Researcher: The target is a MarR family DNA-binding transcriptional regulator from Actinomycetes, possibly just one domain of it.

Target sequence: MLDDRPFHAMRLVLREHGIRWQRALPDLTKPQYAVLAALAEATELEQNLLVEAAASTKATLADLLARLEAQGVVERRTEPRDRRRRFVSLTDKGREIYAAARPRADAVSETFLRELEPDDRRELTRLLSLMVDSRGR

Starting minibinder: SAMARVVEAMLETDDDEEIEAFLAGLTDDDKEELRKNIENNWGSDKAAKFVAAAGSPKKLLAFFNDLFLQ

Modeller: All the structures and binding effects here are computed predictions, not laboratory measurements.

Researcher: What does M10V do in the binder's first helix?

Modeller: It is predicted to bind worse. Both methionine and valine rest against the target's Ile19, but the shorter, branched valine may fill that space less well. The binder's Leu69 gains contact with target Arg15, while its Gln70 loses a backbone hydrogen bond to target Lys30.

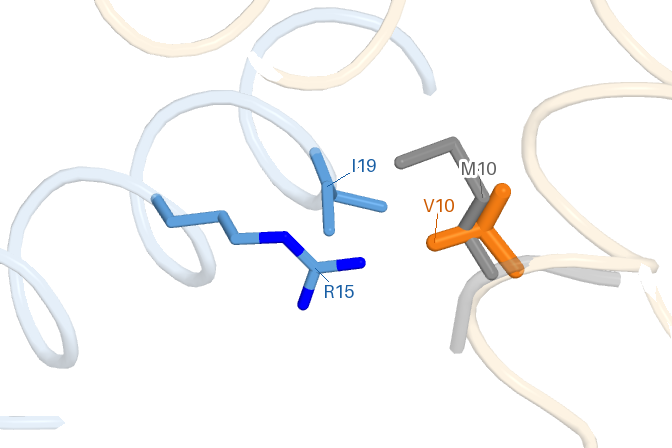
M10V near target Arg15 and Ile19, with the old side chain gray, the new one orange and target residues blue. Only one of the repeated predictions is pictured each time, with dashes for its possible hydrogen bonds; the text goes by what most predictions agree on, which may be fewer bonds.

Researcher: And N41H, in the third helix?

Modeller: Predicted binding hardly changes. Asparagine hydrogen-bonds to the backbone of Pro26 in a target loop, whereas histidine leans on neighbouring Asp27, perhaps an even trade. The starting design remains the parent.

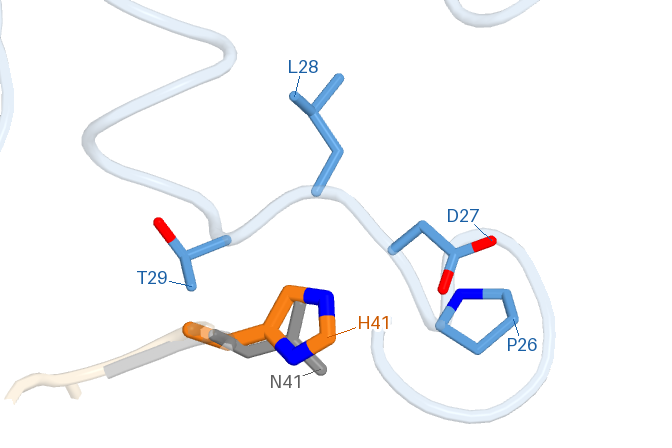
N41H beside target Pro26, Asp27, Leu28 and Thr29.

Researcher: What about L69K, in the fifth helix?

Modeller: That is predicted to bind worse. Leucine sits against the target's Leu14, and with lysine the complex has no reliable placement. A positive charge probably suits neither that greasy contact nor the target's nearby Arg15.

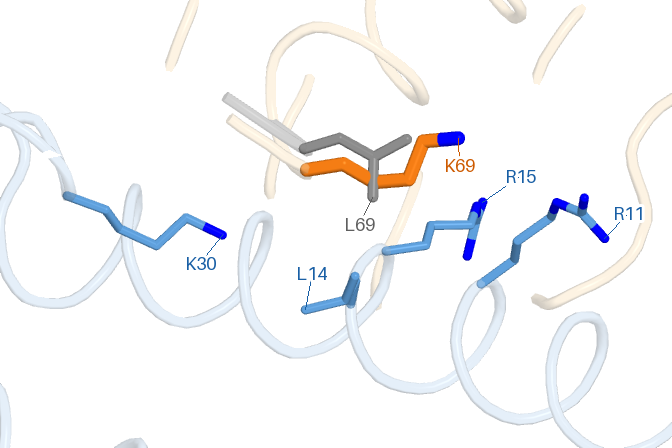
L69K with target Arg11, Leu14, Arg15 and Lys30.

Researcher: How does D14F fare, in the loop after the first helix?

Modeller: Far worse, by prediction. Aspartate only grazes the target's Arg15, yet with phenylalanine the binder's position becomes uncertain. Losing a negative charge near arginine may matter, as may disturbing the binder's own loop.

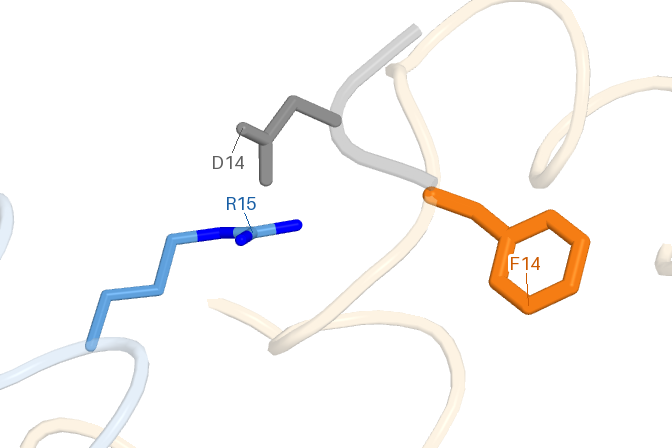
D14F near target Arg15, with the variant overlaid on the earlier design's pose.

Researcher: Suppose the fifth helix takes F68H.

Modeller: Binding is expected to be worse. Phenylalanine lies across the target's Gly18, Ile19 and Gln22. Histidine keeps the first two and the backbone bond to target Lys30 but misses Gln22, and the binder's Gln70 lets go of Lys30. A smaller, more polar ring seems to cover this helix face poorly.

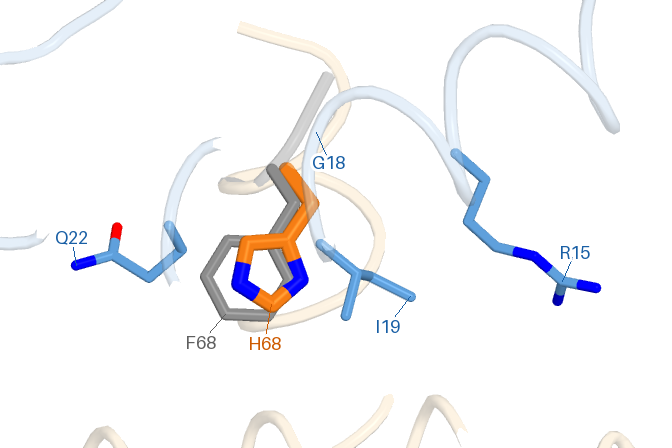
F68H against target Arg15, Gly18, Ile19 and Gln22.

Researcher: Back in the third helix, what does N41K do?

Modeller: It is predicted to bind better and becomes the parent. Asparagine bonds only to Pro26, while lysine hydrogen-bonds to the target's Gln22 and the backbones of Leu25, Pro26 and Leu28, and nestles along the loop from Pro26 to Thr29. Its amino group likely suits a cluster of carbonyl oxygens there. The binder also gains a salt bridge from Asp14 to target Arg15 and a backbone bond from Asn40 to target Arg67, though its Gln70 releases Lys30.

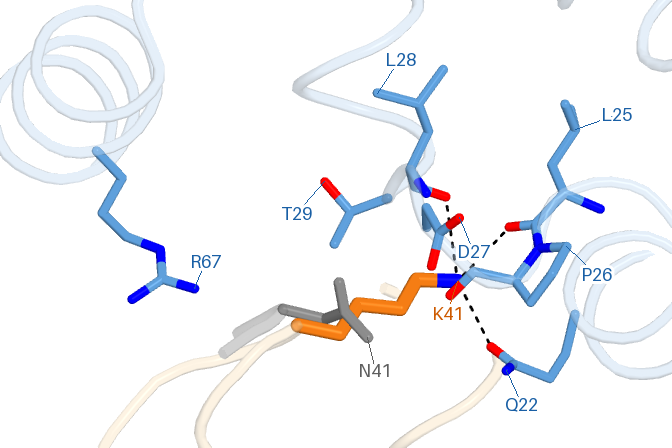
N41K among target Gln22, Leu25, Pro26, Asp27, Leu28, Thr29 and Arg67.

Researcher: With that parent, how about L69F in the fifth helix?

Modeller: The prediction is far worse binding. Phenylalanine keeps leucine's contact with target Leu14 and adds a backbone bond to target Lys30, but the binder's Asp14 loses its salt bridge. The bulky ring may shift the fit, though the contacts hardly explain so large a drop.

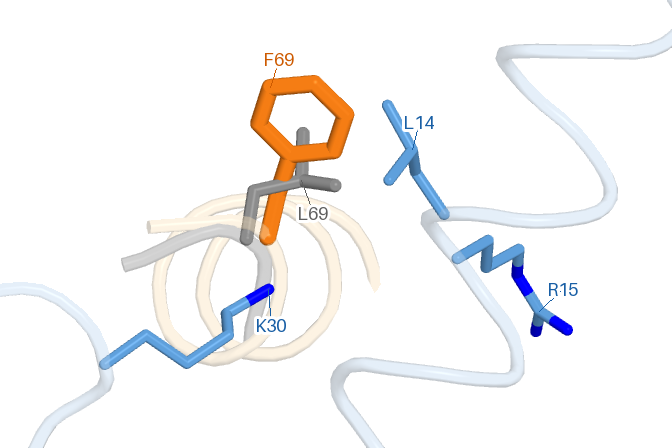
L69F beside target Leu14, Arg15 and Lys30.

Researcher: What happens with K41R?

Modeller: It is predicted to bind far worse. Arginine retains lysine's hydrogen-bond partners but no longer packs against target Leu28. The binder's Asn40 loses target Arg67 and its Trp42 loses target Gln22, although its Gln70 regains Lys30. Since the charge is unchanged, I suspect the broad, flat guanidinium fits less well than a compact amino group.

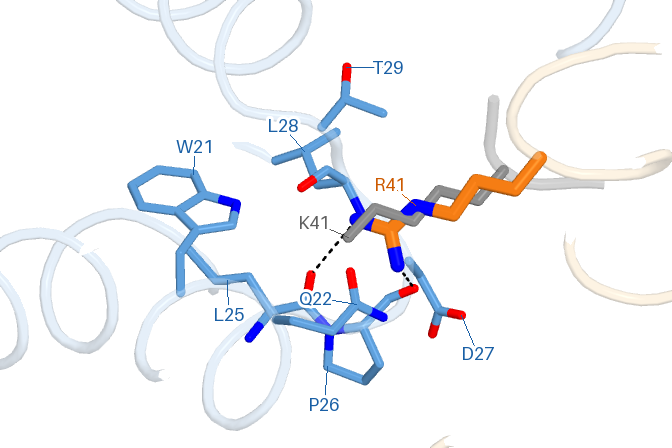
K41R with target Trp21, Gln22 and the loop from Leu25 to Thr29.

Researcher: And L69A?

Modeller: Worse binding is predicted. Alanine touches target Arg15 instead of Leu14. The binder loses its Asp14 salt bridge, its Lys41 contact with target Asp27 and its Phe68 bond to Lys30, while Gln70 picks up that last partner. Taken with lysine and phenylalanine, this suggests a preference for a medium-sized hydrophobic side chain.

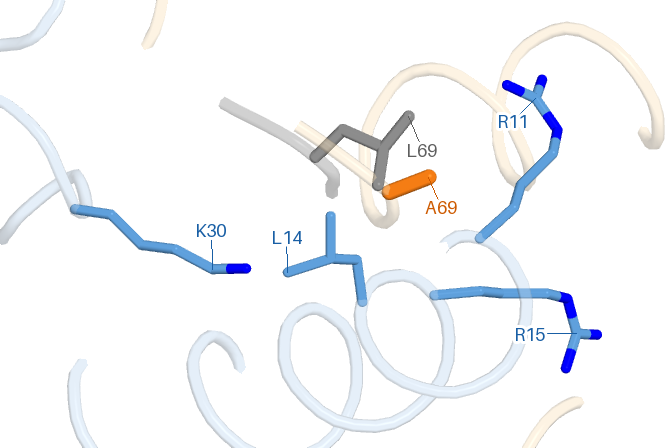
L69A near target Arg11, Leu14, Arg15 and Lys30.

Researcher: What does the charge reversal E39R do in the third helix?

Modeller: It leaves predicted binding about the same, so the parent stays. Glutamate merely brushes the target's Arg67, and arginine makes no lasting contact. This side chain probably contributes little.

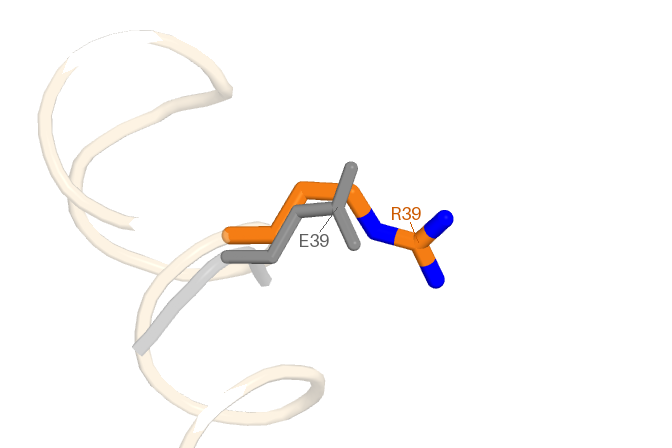
E39R, with no target residue close enough to draw.

Researcher: And E39I at the same spot?

Modeller: The prediction is again level with the parent. Isoleucine turns that light touch into a backbone hydrogen bond with target Arg67, while the binder's Asp14 salt bridge disappears. A backbone bond needs no particular side chain, which may explain the tolerance.

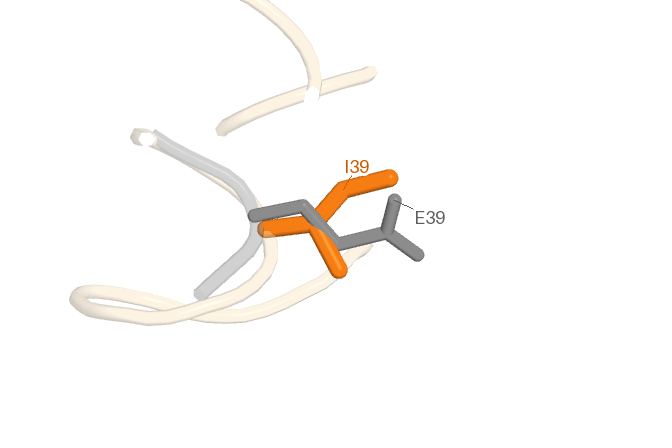
E39I, with no target residue near enough to show.

Researcher: How does L11A fare in the first helix?

Modeller: It is predicted to bind far worse. Leucine packs against the target's Ile19, Arg20 and Arg23, whereas alanine scarcely reaches Ile19 and Arg23. The binder's Met3, Lys41 and Phe68 each lose a contact too, so leucine appears to be a hydrophobic anchor that seats the wider interface.

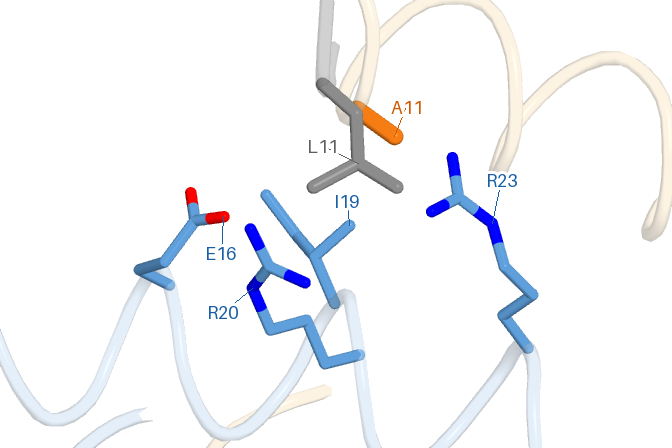
L11A facing target Glu16, Ile19, Arg20 and Arg23.

Researcher: What about M3Q in the first helix together with F68L in the fifth?

Modeller: The pair is predicted to bind far worse. In the parent, Met3 and Phe68 both press on the target's Gln22, and Phe68 also covers Gly18 and Ile19. With both replaced, no dependable arrangement emerges. Reduced nonpolar coverage is a plausible cause, but the blame cannot be divided between the substitutions.

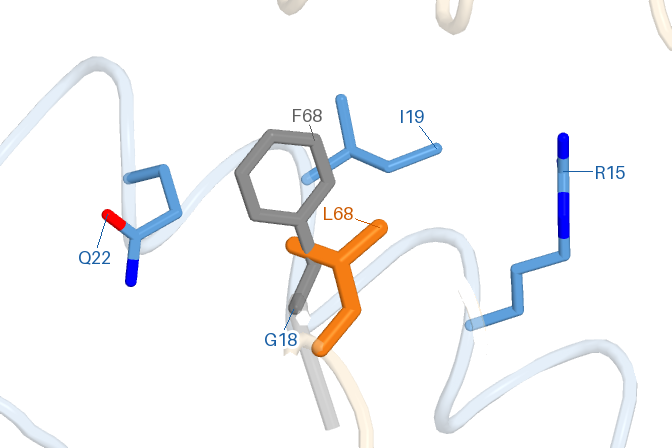
F68L with target Arg15, Gly18, Ile19 and Gln22.

Researcher: And G43D, in the loop after the third helix?

Modeller: Predicted binding is better, making this the new parent. Glycine and aspartate both just skim the target's Arg67, and the binder's Trp42 loses contact with target Gln22, so the contacts do not explain the gain. Attraction to the arginine or a steadier loop might contribute.

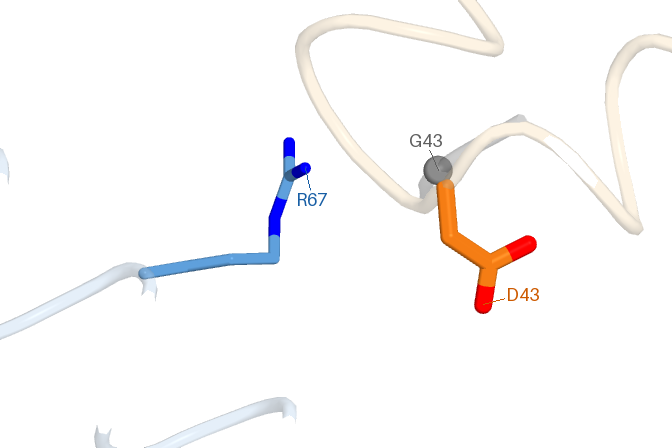
G43D near target Arg67.

Researcher: What does D29E do in the third helix?

Modeller: It makes no real difference to predicted binding and is not kept. Neither side chain holds a contact with the target, and the charge is preserved.

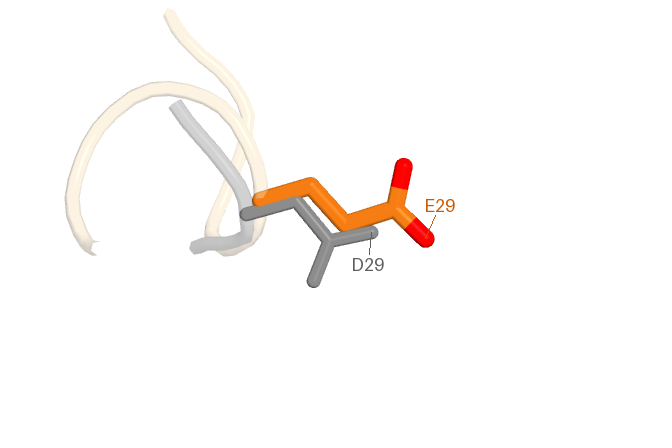
D29E, with no target residue within drawing range.

Researcher: How about E8R in the first helix?

Modeller: Far worse binding is expected. Glutamate forms a salt bridge with the target's Arg23, while arginine finds no stable partner. Attraction has probably become repulsion.

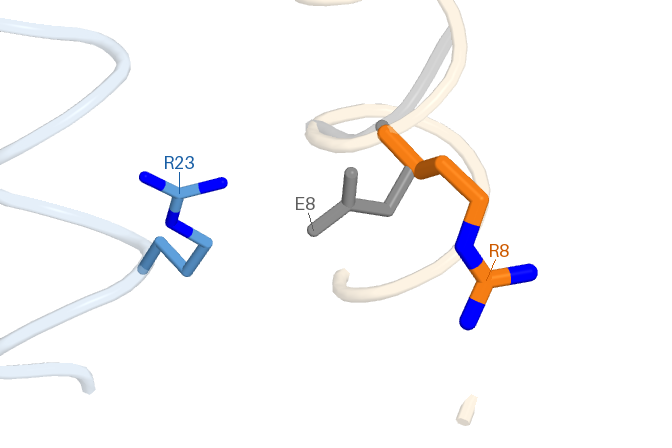
E8R opposite target Arg23.

Researcher: What if E39R in the third helix is combined with N65R in the fifth?

Modeller: Together they are predicted to bind better, and both are kept. The binder's position 39 makes a backbone bond to target Arg67 before and after. At position 65, asparagine's hydrogen bond to target Arg15 gives way to arginine packing against it, despite the like charges. Arginines can stack, but the contacts give no clear reason for the gain. E39R alone was neutral on an earlier parent, which hints at N65R, but that substitution is never tried alone.

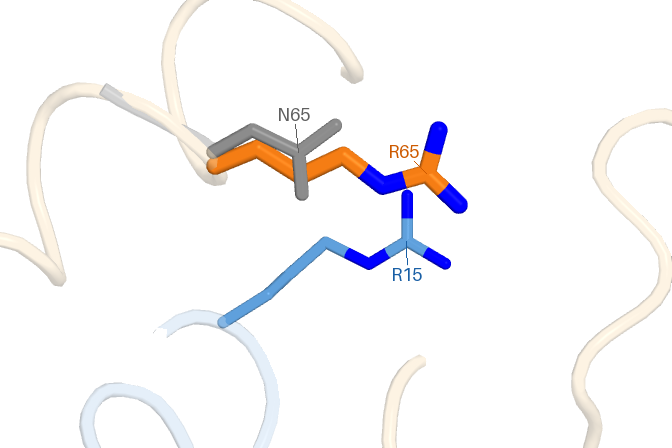
N65R beside target Arg15.

Researcher: Which design comes out best overall?

Modeller: This last one, carrying E39R, N41K, G43D and N65R. It is predicted to bind far better than the start, with a confidently modelled interface.

Final sequence: SAMARVVEAMLETDDDEEIEAFLAGLTDDDKEELRKNIRNKWDSDKAAKFVAAAGSPKKLLAFFRDLFLQ

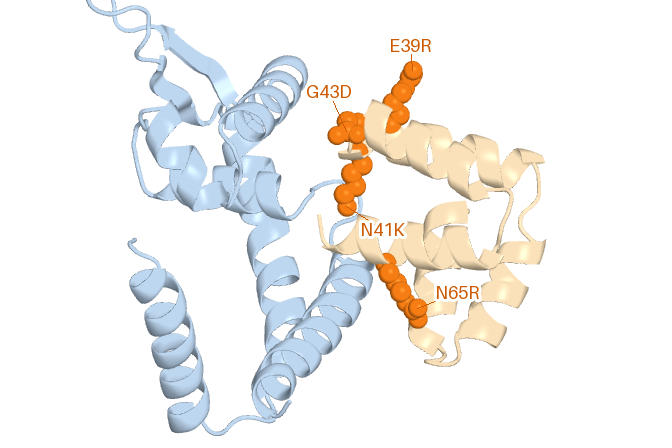
The final complex, with the target pale blue, the binder pale orange and side chains that differ from the start as orange spheres.

Researcher: So what does this target want from a binder?

Modeller: The predictions favor nonpolar coverage of the target helix from Leu14 to Arg23. On the binder, that means leucine at 11, methionine at 10, phenylalanine at 68 and leucine at 69, with Met3 and Val7 packing alongside. They favor lysine at 41 to bond with the target loop's backbone, glutamate at 8 opposite target Arg23, and aspartates at 14 and 43 near target Arg15 and Arg67. Arginine at 65 is supported only together with arginine at 39, while position 39 on its own appears tolerant.

They argue against shrinking the hydrophobic anchors, adding bulk or positive charge at 69, putting phenylalanine at 14 or reversing the charge at 8. Even arginine in place of lysine at 41 is strongly disfavored, so shape seems to matter there as well as charge.